Q: A tryptophan lies beside leucines and a valine at this site on a DUF1643 domain-containing protein. The target sequence is: MPGLTKRGKYTRRLLAILANPSLDQYSRTARRVQAAGTLLGFPDITIANLFAEPSKSSRDIRLLGCDRHGWLKARDLISRELRSADAVLLGFGTIPVSGLAKAHLDDQKAWLRRQLELASHAYVWQVGNARHPSRWHQYLSDRHGRTSGGTFEERLVEQLRQVPISDALSA

The starting minibinder, 66 residues long, is: MLTKKERREAYPELIAKINEEHREIARESPDRDPAELFEEFKKYYRRKIREFREQNRRDDRRRRRR

A model of the two together, with the target as the first chain:
Amino acid sequence: MPGLTKRGKYTRRLLAILANPSLDQYSRTARRVQAAGTLLGFPDITIANLFAEPSKSSRDIRLLGCDRHGWLKARDLISRELRSADAVLLGFGTIPVSGLAKAHLDDQKAWLRRQLELASHAYVWQVGNARHPSRWHQYLSDRHGRTSGGTFEERLVEQLRQVPISDALSA
Amino acid sequence: MLTKKERREAYPELIAKINEEHREIARESPDRDPAELFEEFKKYYRRKIREFREQNRRDDRRRRRR
């Protein structure tokens, strides 16, 4: 039995794990995750974040991420949603933290990897290297150069990849 | 033969039909590897989009000839 894919039944729910809640870009981010879910055959999507405190920019996580609270709070939602998730997409991107916040981020990713293993998710979906959905349009444009009739969805379907969790969450 | 407006409206409907068929096939194939199904779906998706665009080019040529 291959350990590289989820065995058995058709899956219906996609859990997308992003960086932190975005007050400014939520609807665009949710639409892009929904598009990915639709293309992958998972009509139900849920978005969770590695860090639970909302922010208007990634700079806020540099300060707020020094406190363990936002990281630990995010764990409850992720754990709950993993129990019912049929597939997982990683889209937390590059989180611009250092020092204590970086240590917490590293702990969070290690914790996430263990949770995925416990929930029998040997693989995850991603665009690029867990690129955040807010950056998918630029990433897709860079790889296609001059577009010849390609829509966002047409480009996205070509760049969604399933990878082992060891590749996606390596230190 | 579709007008420019009708083509703009037909494309989202085409995408919805493609995605519905994907969901239906996946639901009817619960033992299939989801990644394998997605690769098959990508081939189907590409073909349908290409056919739609080729038909639009034929329609444009006929409209210009009048």

How do they meet?

A: The complexes are computed models, and every effect on binding is estimated from them rather than measured. The binder's first helix runs past target Thr38, Leu39 and Pro43. Its second helix covers the hydrophobic patch that includes target Trp125 and reaches the acidic Glu154 and Glu158.

Q: With that design as the parent sequence, what does binder His22 to Asn do?

A: It is predicted to weaken binding. His22, in the first helix, hydrogen-bonds to the backbone of target Leu39 and rests against Leu40. The mutant has no reliable placement, but the shorter asparagine may fail to reach that backbone.

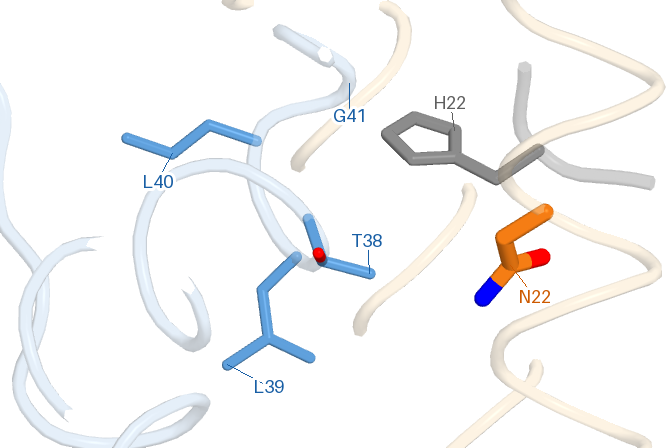
Binder His22 (gray) to Asn (orange), with target Thr38, Leu39, Leu40 and Gly41 in blue. The close-ups each come from a single predicted structure, whose polar contacts are dashed; the text goes by what most predictions agree on, which may be fewer bonds.

Q: And Phe38 to Leu, in the second helix?

A: Predicted binding weakens. Phe38 nestles among target Leu39, Leu40, Trp125, Val157 and Leu160. Leucine is also hydrophobic but probably fills less of that space, though the mutant's model is too uncertain to show it.

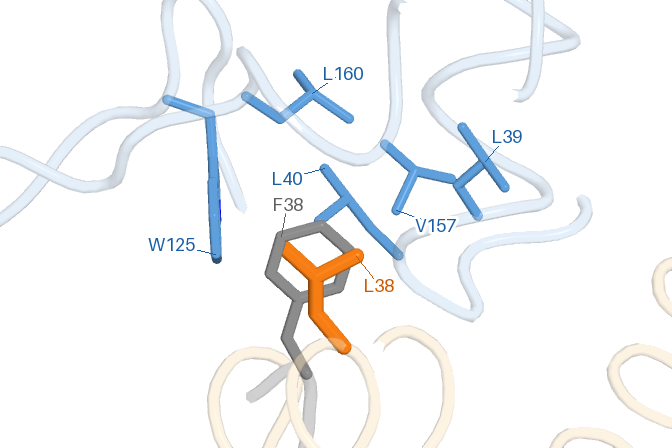
Phe38 to Leu, beside target Leu39, Leu40, Trp125, Val157 and Leu160.

Q: What about Tyr45 to Glu?

A: This substitution is predicted to weaken binding. The second-helix tyrosine lies across target Leu39, Glu154 and Val157. No dependable complex emerges with glutamate, which plausibly loses the ring's packing and repels Glu154.

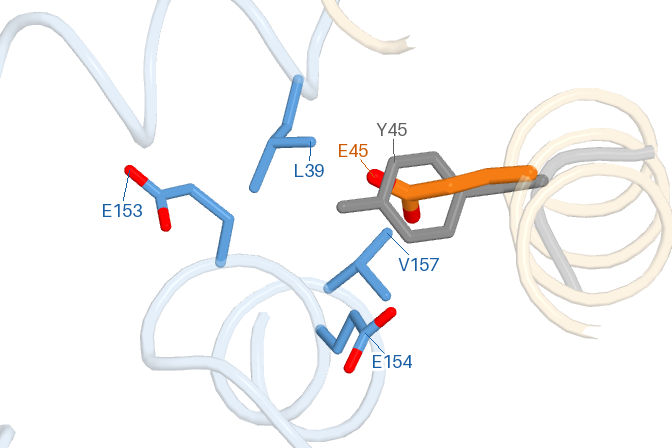
Tyr45 to Glu, overlaid on the parent's pose, with target Leu39, Glu154 and Val157.

Q: How does Phe41 to Tyr fare?

A: Weaker binding is predicted. Phe41, also in the second helix, touches target Leu39. The tyrosine's contacts are unresolved, but its hydroxyl may be costly to bury against a nonpolar surface.

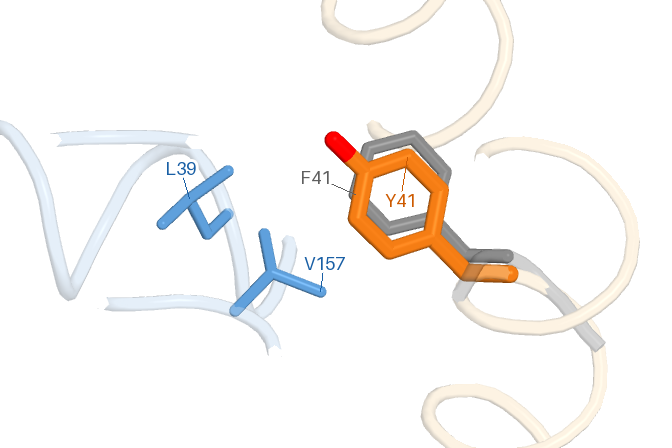
Phe41 to Tyr, near target Leu39 and Val157.

Q: Suppose Lys42 to Val comes with Arg53 to His?

A: Together they are predicted to weaken binding. Along the second helix, Lys42 leans on target Val157, while Arg53 hydrogen-bonds to the backbone of target Gly149 and forms a salt bridge with Glu154. A shorter, mostly neutral histidine could lose those links, but the mutant's position is uncertain and neither substitution is tested alone.

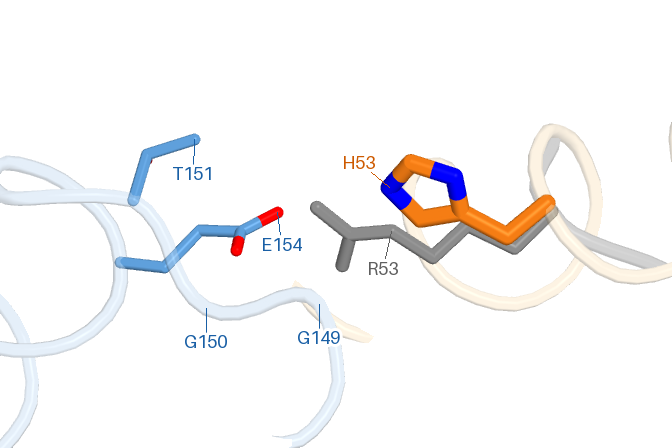
Arg53 to His, overlaid on the parent's pose, with target Gly149, Thr151 and Glu154.

Q: What happens with Asp33 to Glu, in the binder's loop?

A: Predicted binding is about the same, so the parent sequence stays. Neither acid holds a steady contact with the target. Binder Phe38 loses its contact with target Leu39, at no evident cost.

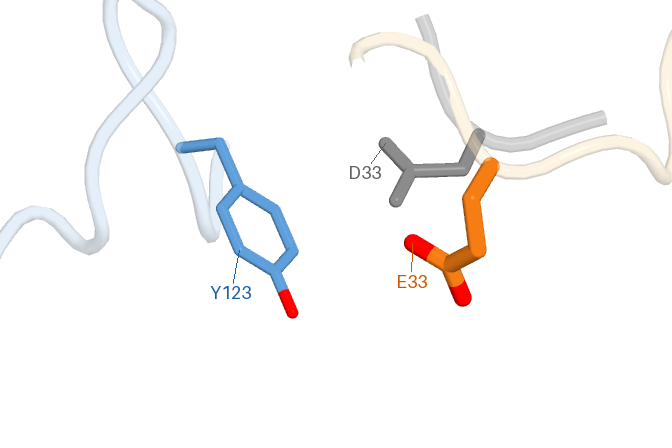
Asp33 to Glu, with the parent overlaid on the mutant's pose, near target Tyr123.

Q: And Arg23 to Tyr with Arg46 to Asn?

A: The pair is expected to weaken binding. Arg23, in the first helix, touches target Pro43, and Arg46, in the second, pairs with target Glu158. Asparagine cannot keep that salt bridge, but the model is unreliable and either substitution could be responsible.

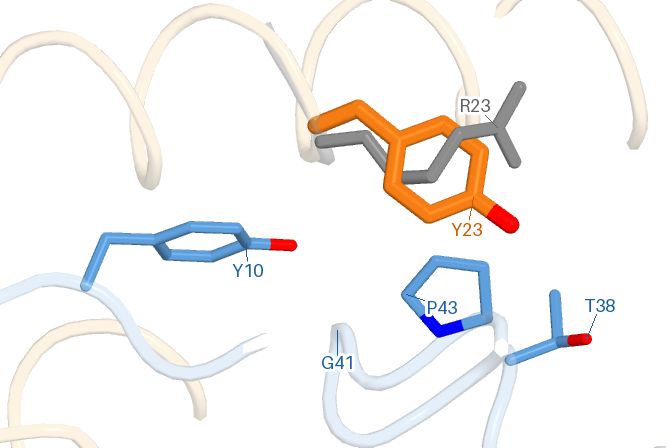
Arg23 to Tyr, overlaid on the parent's pose, with target Tyr10, Thr38, Gly41 and Pro43.

Q: What does Pro30 to Leu do in the loop?

A: It leaves predicted binding essentially unchanged and is not kept. Proline touches target Lys9, whereas leucine lies against Tyr10, Thr11 and Arg12. Binder Leu30 and Ser29 gain backbone hydrogen bonds with target Arg12, and binder His22 and Ala26 gain packing against target Leu39 and Gly41 respectively, while binder Arg23 leaves target Pro43. More contacts need not mean a better design.

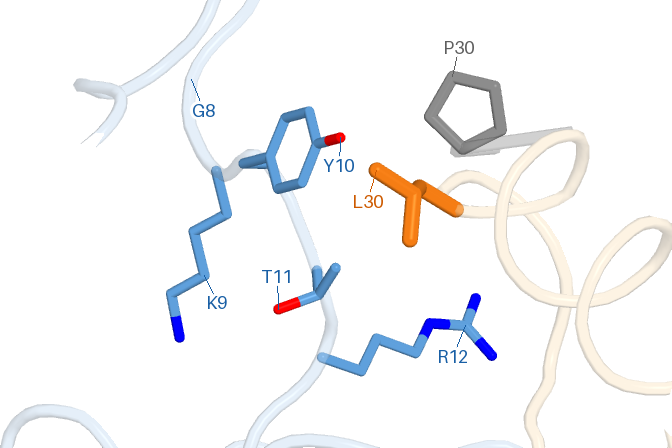
Pro30 to Leu, beside target Lys9, Tyr10, Thr11 and Arg12.

Q: How about Tyr11 to Trp, in the first helix?

A: No real change in binding is predicted, and tyrosine stays. Tyr11 hydrogen-bonds to target Thr151 and Glu154 and rests on Thr151. Tryptophan gives up those bonds but packs against both residues, which may compensate.

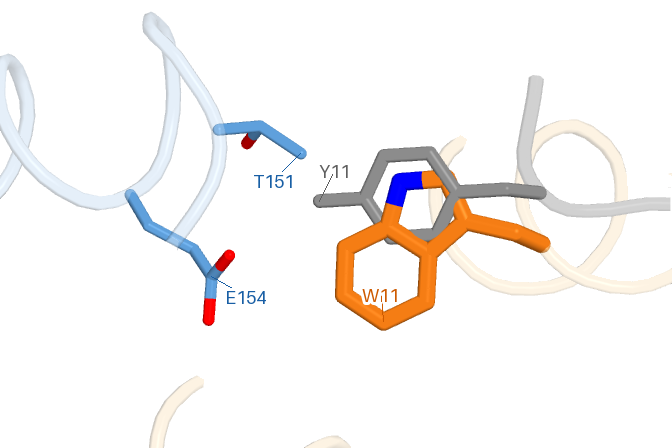
Tyr11 to Trp, with target Thr151 and Glu154.

Q: And Asp33 to Tyr?

A: The prediction is weaker binding, with no trustworthy arrangement of the complex. This loop aspartate has no steady target contact to lose, so the contacts do not explain the result.

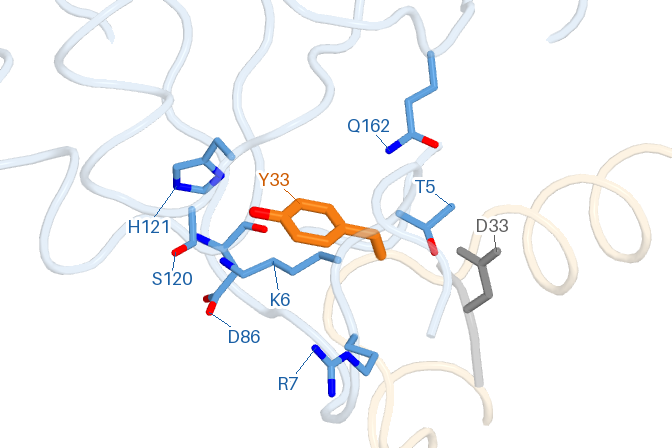
Asp33 to Tyr, overlaid on the parent's pose, with target residues including Lys6, Arg7 and Gln162.

Q: What if Tyr11 to His accompanies Phe41 to Tyr?

A: That combination is predicted to weaken binding. Whether His11 still reaches target Thr151 and Glu154, or Tyr41 target Leu39, cannot be read from the uncertain model. Phe41 to Tyr is unfavorable alone and could suffice, leaving histidine's effect unknown.

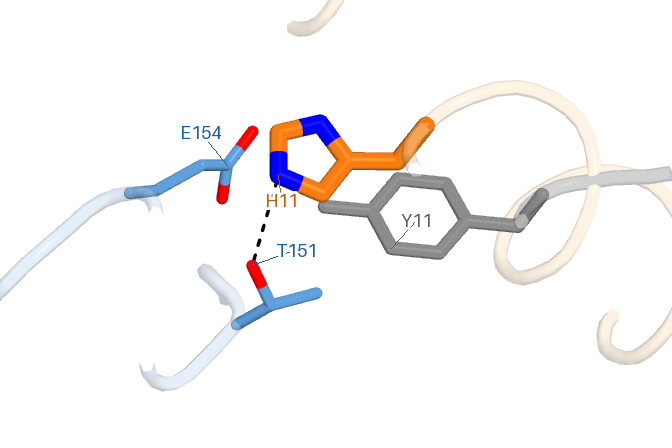
Tyr11 to His, with target Thr151 and Glu154.

Q: What comes of Phe38 to Met?

A: Binding is expected to weaken, and the mutant finds no well-defined position. Taken with the leucine result, this suggests that the patch around target Trp125 prefers a broad, rigid ring to an aliphatic chain.

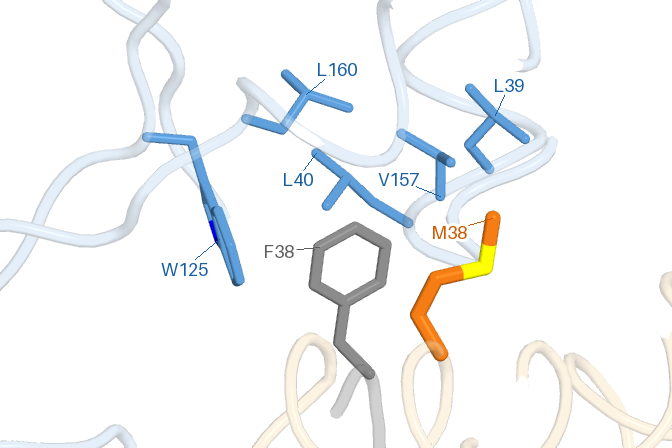
Phe38 to Met, overlaid on the parent's pose, with target Leu39, Leu40, Trp125, Val157 and Leu160.

Q: And Ala26 to Leu with Arg46 to Asn?

A: These are predicted to weaken binding. Ala26, in the first helix, has no steady target contact, and the mutant's contacts are uncertain. Both mutants carrying Asn46 fare worse, which points to the salt bridge with target Glu158 without isolating it.

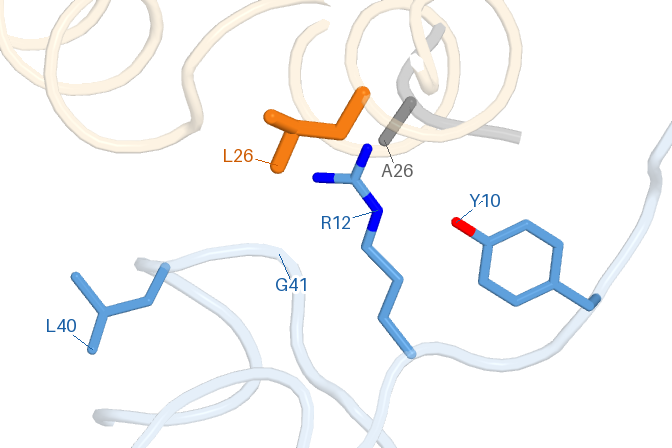
Ala26 to Leu, near target Tyr10, Arg12, Leu40 and Gly41.

Q: What does Pro34 to Asp do, in the second helix?

A: It is predicted to strengthen binding greatly, and this mutant becomes the parent sequence. Proline makes no lasting target contact, but aspartate forms a salt bridge with target Arg12, and binder Ala26 also settles against that arginine. The charge pair probably anchors this end of the helix.

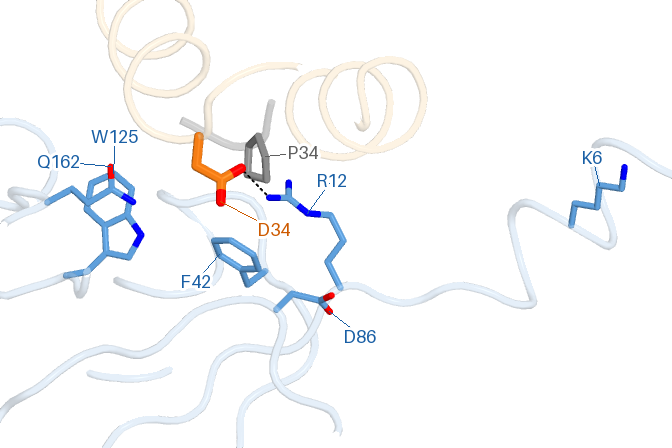
Pro34 to Asp, with target residues including Lys6, Arg12, Phe42 and Trp125.

Q: How does Arg23 to Ile fare on that background?

A: Predicted binding strengthens by a large margin, so Ile23 joins Asp34 in the parent sequence. Where arginine touches target Pro43, isoleucine covers both Gly41 and Pro43. A compact hydrophobic side chain seems to suit this loop better than a long, charged one. Elsewhere, binder Ile49 picks up a contact with target Glu154, also seen in the starting design, and binder His22 loses target Leu40.

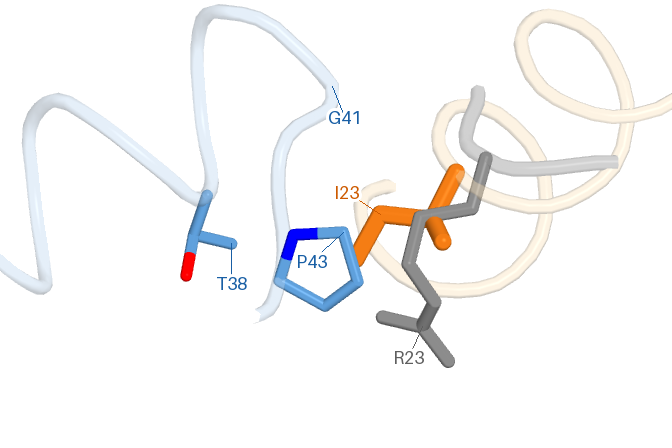
Arg23 to Ile, beside target Thr38, Gly41 and Pro43.

Q: What about Pro12 to Asp with Arg50 to Ala?

A: The pair is predicted to strengthen binding, and both enter the parent sequence. Neither position steadily touches the target before or after, so contacts offer no explanation. Removing a proline might steady the first helix, but its share cannot be separated from that of Ala50 in the second.

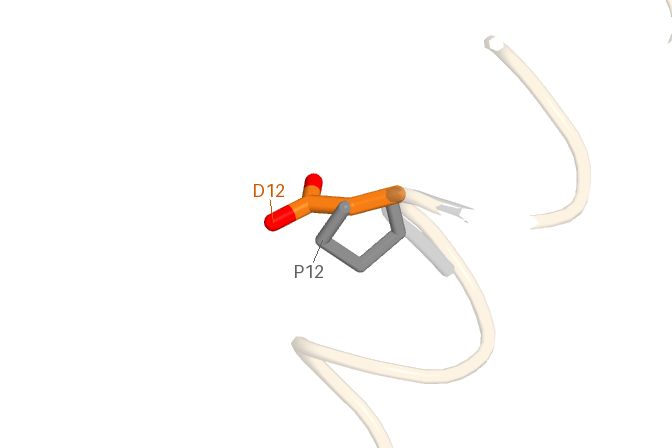
Pro12 to Asp, with no target residue close enough to draw.

Q: And Phe41 to Val?

A: Much weaker binding is predicted, so phenylalanine stays. In this parent sequence its ring contacts target Leu39 and Val157. Valine holds neither, presumably being too short, and binder Tyr45 also loses Leu39. Binder Tyr11 gains a hydrogen bond to target Thr151, and binder His22 gains packing against target Leu40 and Gly41, without making up the loss.

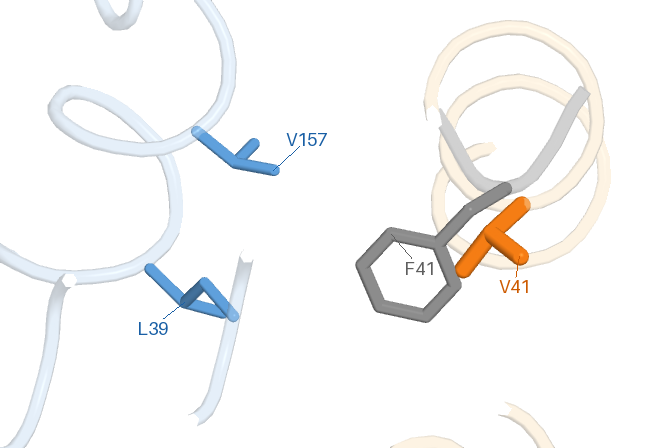
Phe41 to Val, near target Leu39 and Val157.

Q: Which design comes out best overall?

A: The one carrying Pro12 to Asp, Arg23 to Ile, Pro34 to Asp and Arg50 to Ala. It has a confidently modelled interface and is predicted to bind far better than the start. Its sequence is: MLTKKERREAYDELIAKINEEHIEIARESPDRDDAELFEEFKKYYRRKIAEFREQNRRDDRRRRRR

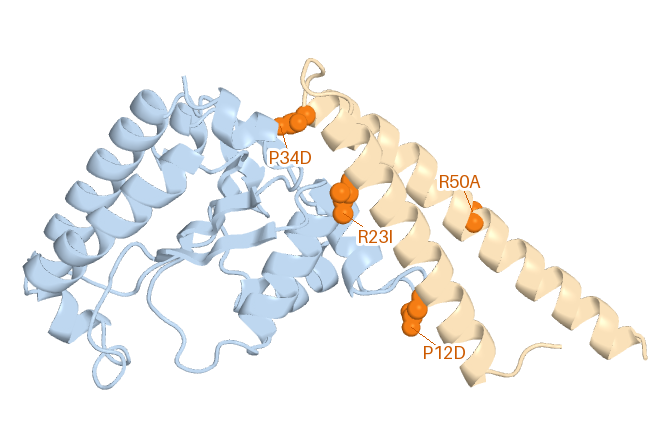
The final complex, with the target pale blue, the binder pale orange and the substituted side chains as orange spheres.

Q: So what does this target want from a binder?

A: The predictions favor an aromatic center, with binder Phe38 on the patch around target Trp125, and Phe41 and Tyr45 over target Leu39 and Val157. In the first helix they favor His22 for its hydrogen bond to the target backbone, and a compact hydrophobic residue like Ile23 against target Gly41 and Pro43. Binder position 11 accepts tyrosine or tryptophan.

Around that center they favor complementary charges, most clearly binder Asp34 opposite target Arg12. Binder Arg46 and Arg53 also look worth keeping opposite target Glu158 and Glu154, though that evidence comes from paired substitutions. The predictions argue against trading the central rings for aliphatic or acidic side chains, adding a hydroxyl to Phe41, shortening His22 to asparagine, or placing tyrosine at binder position 33.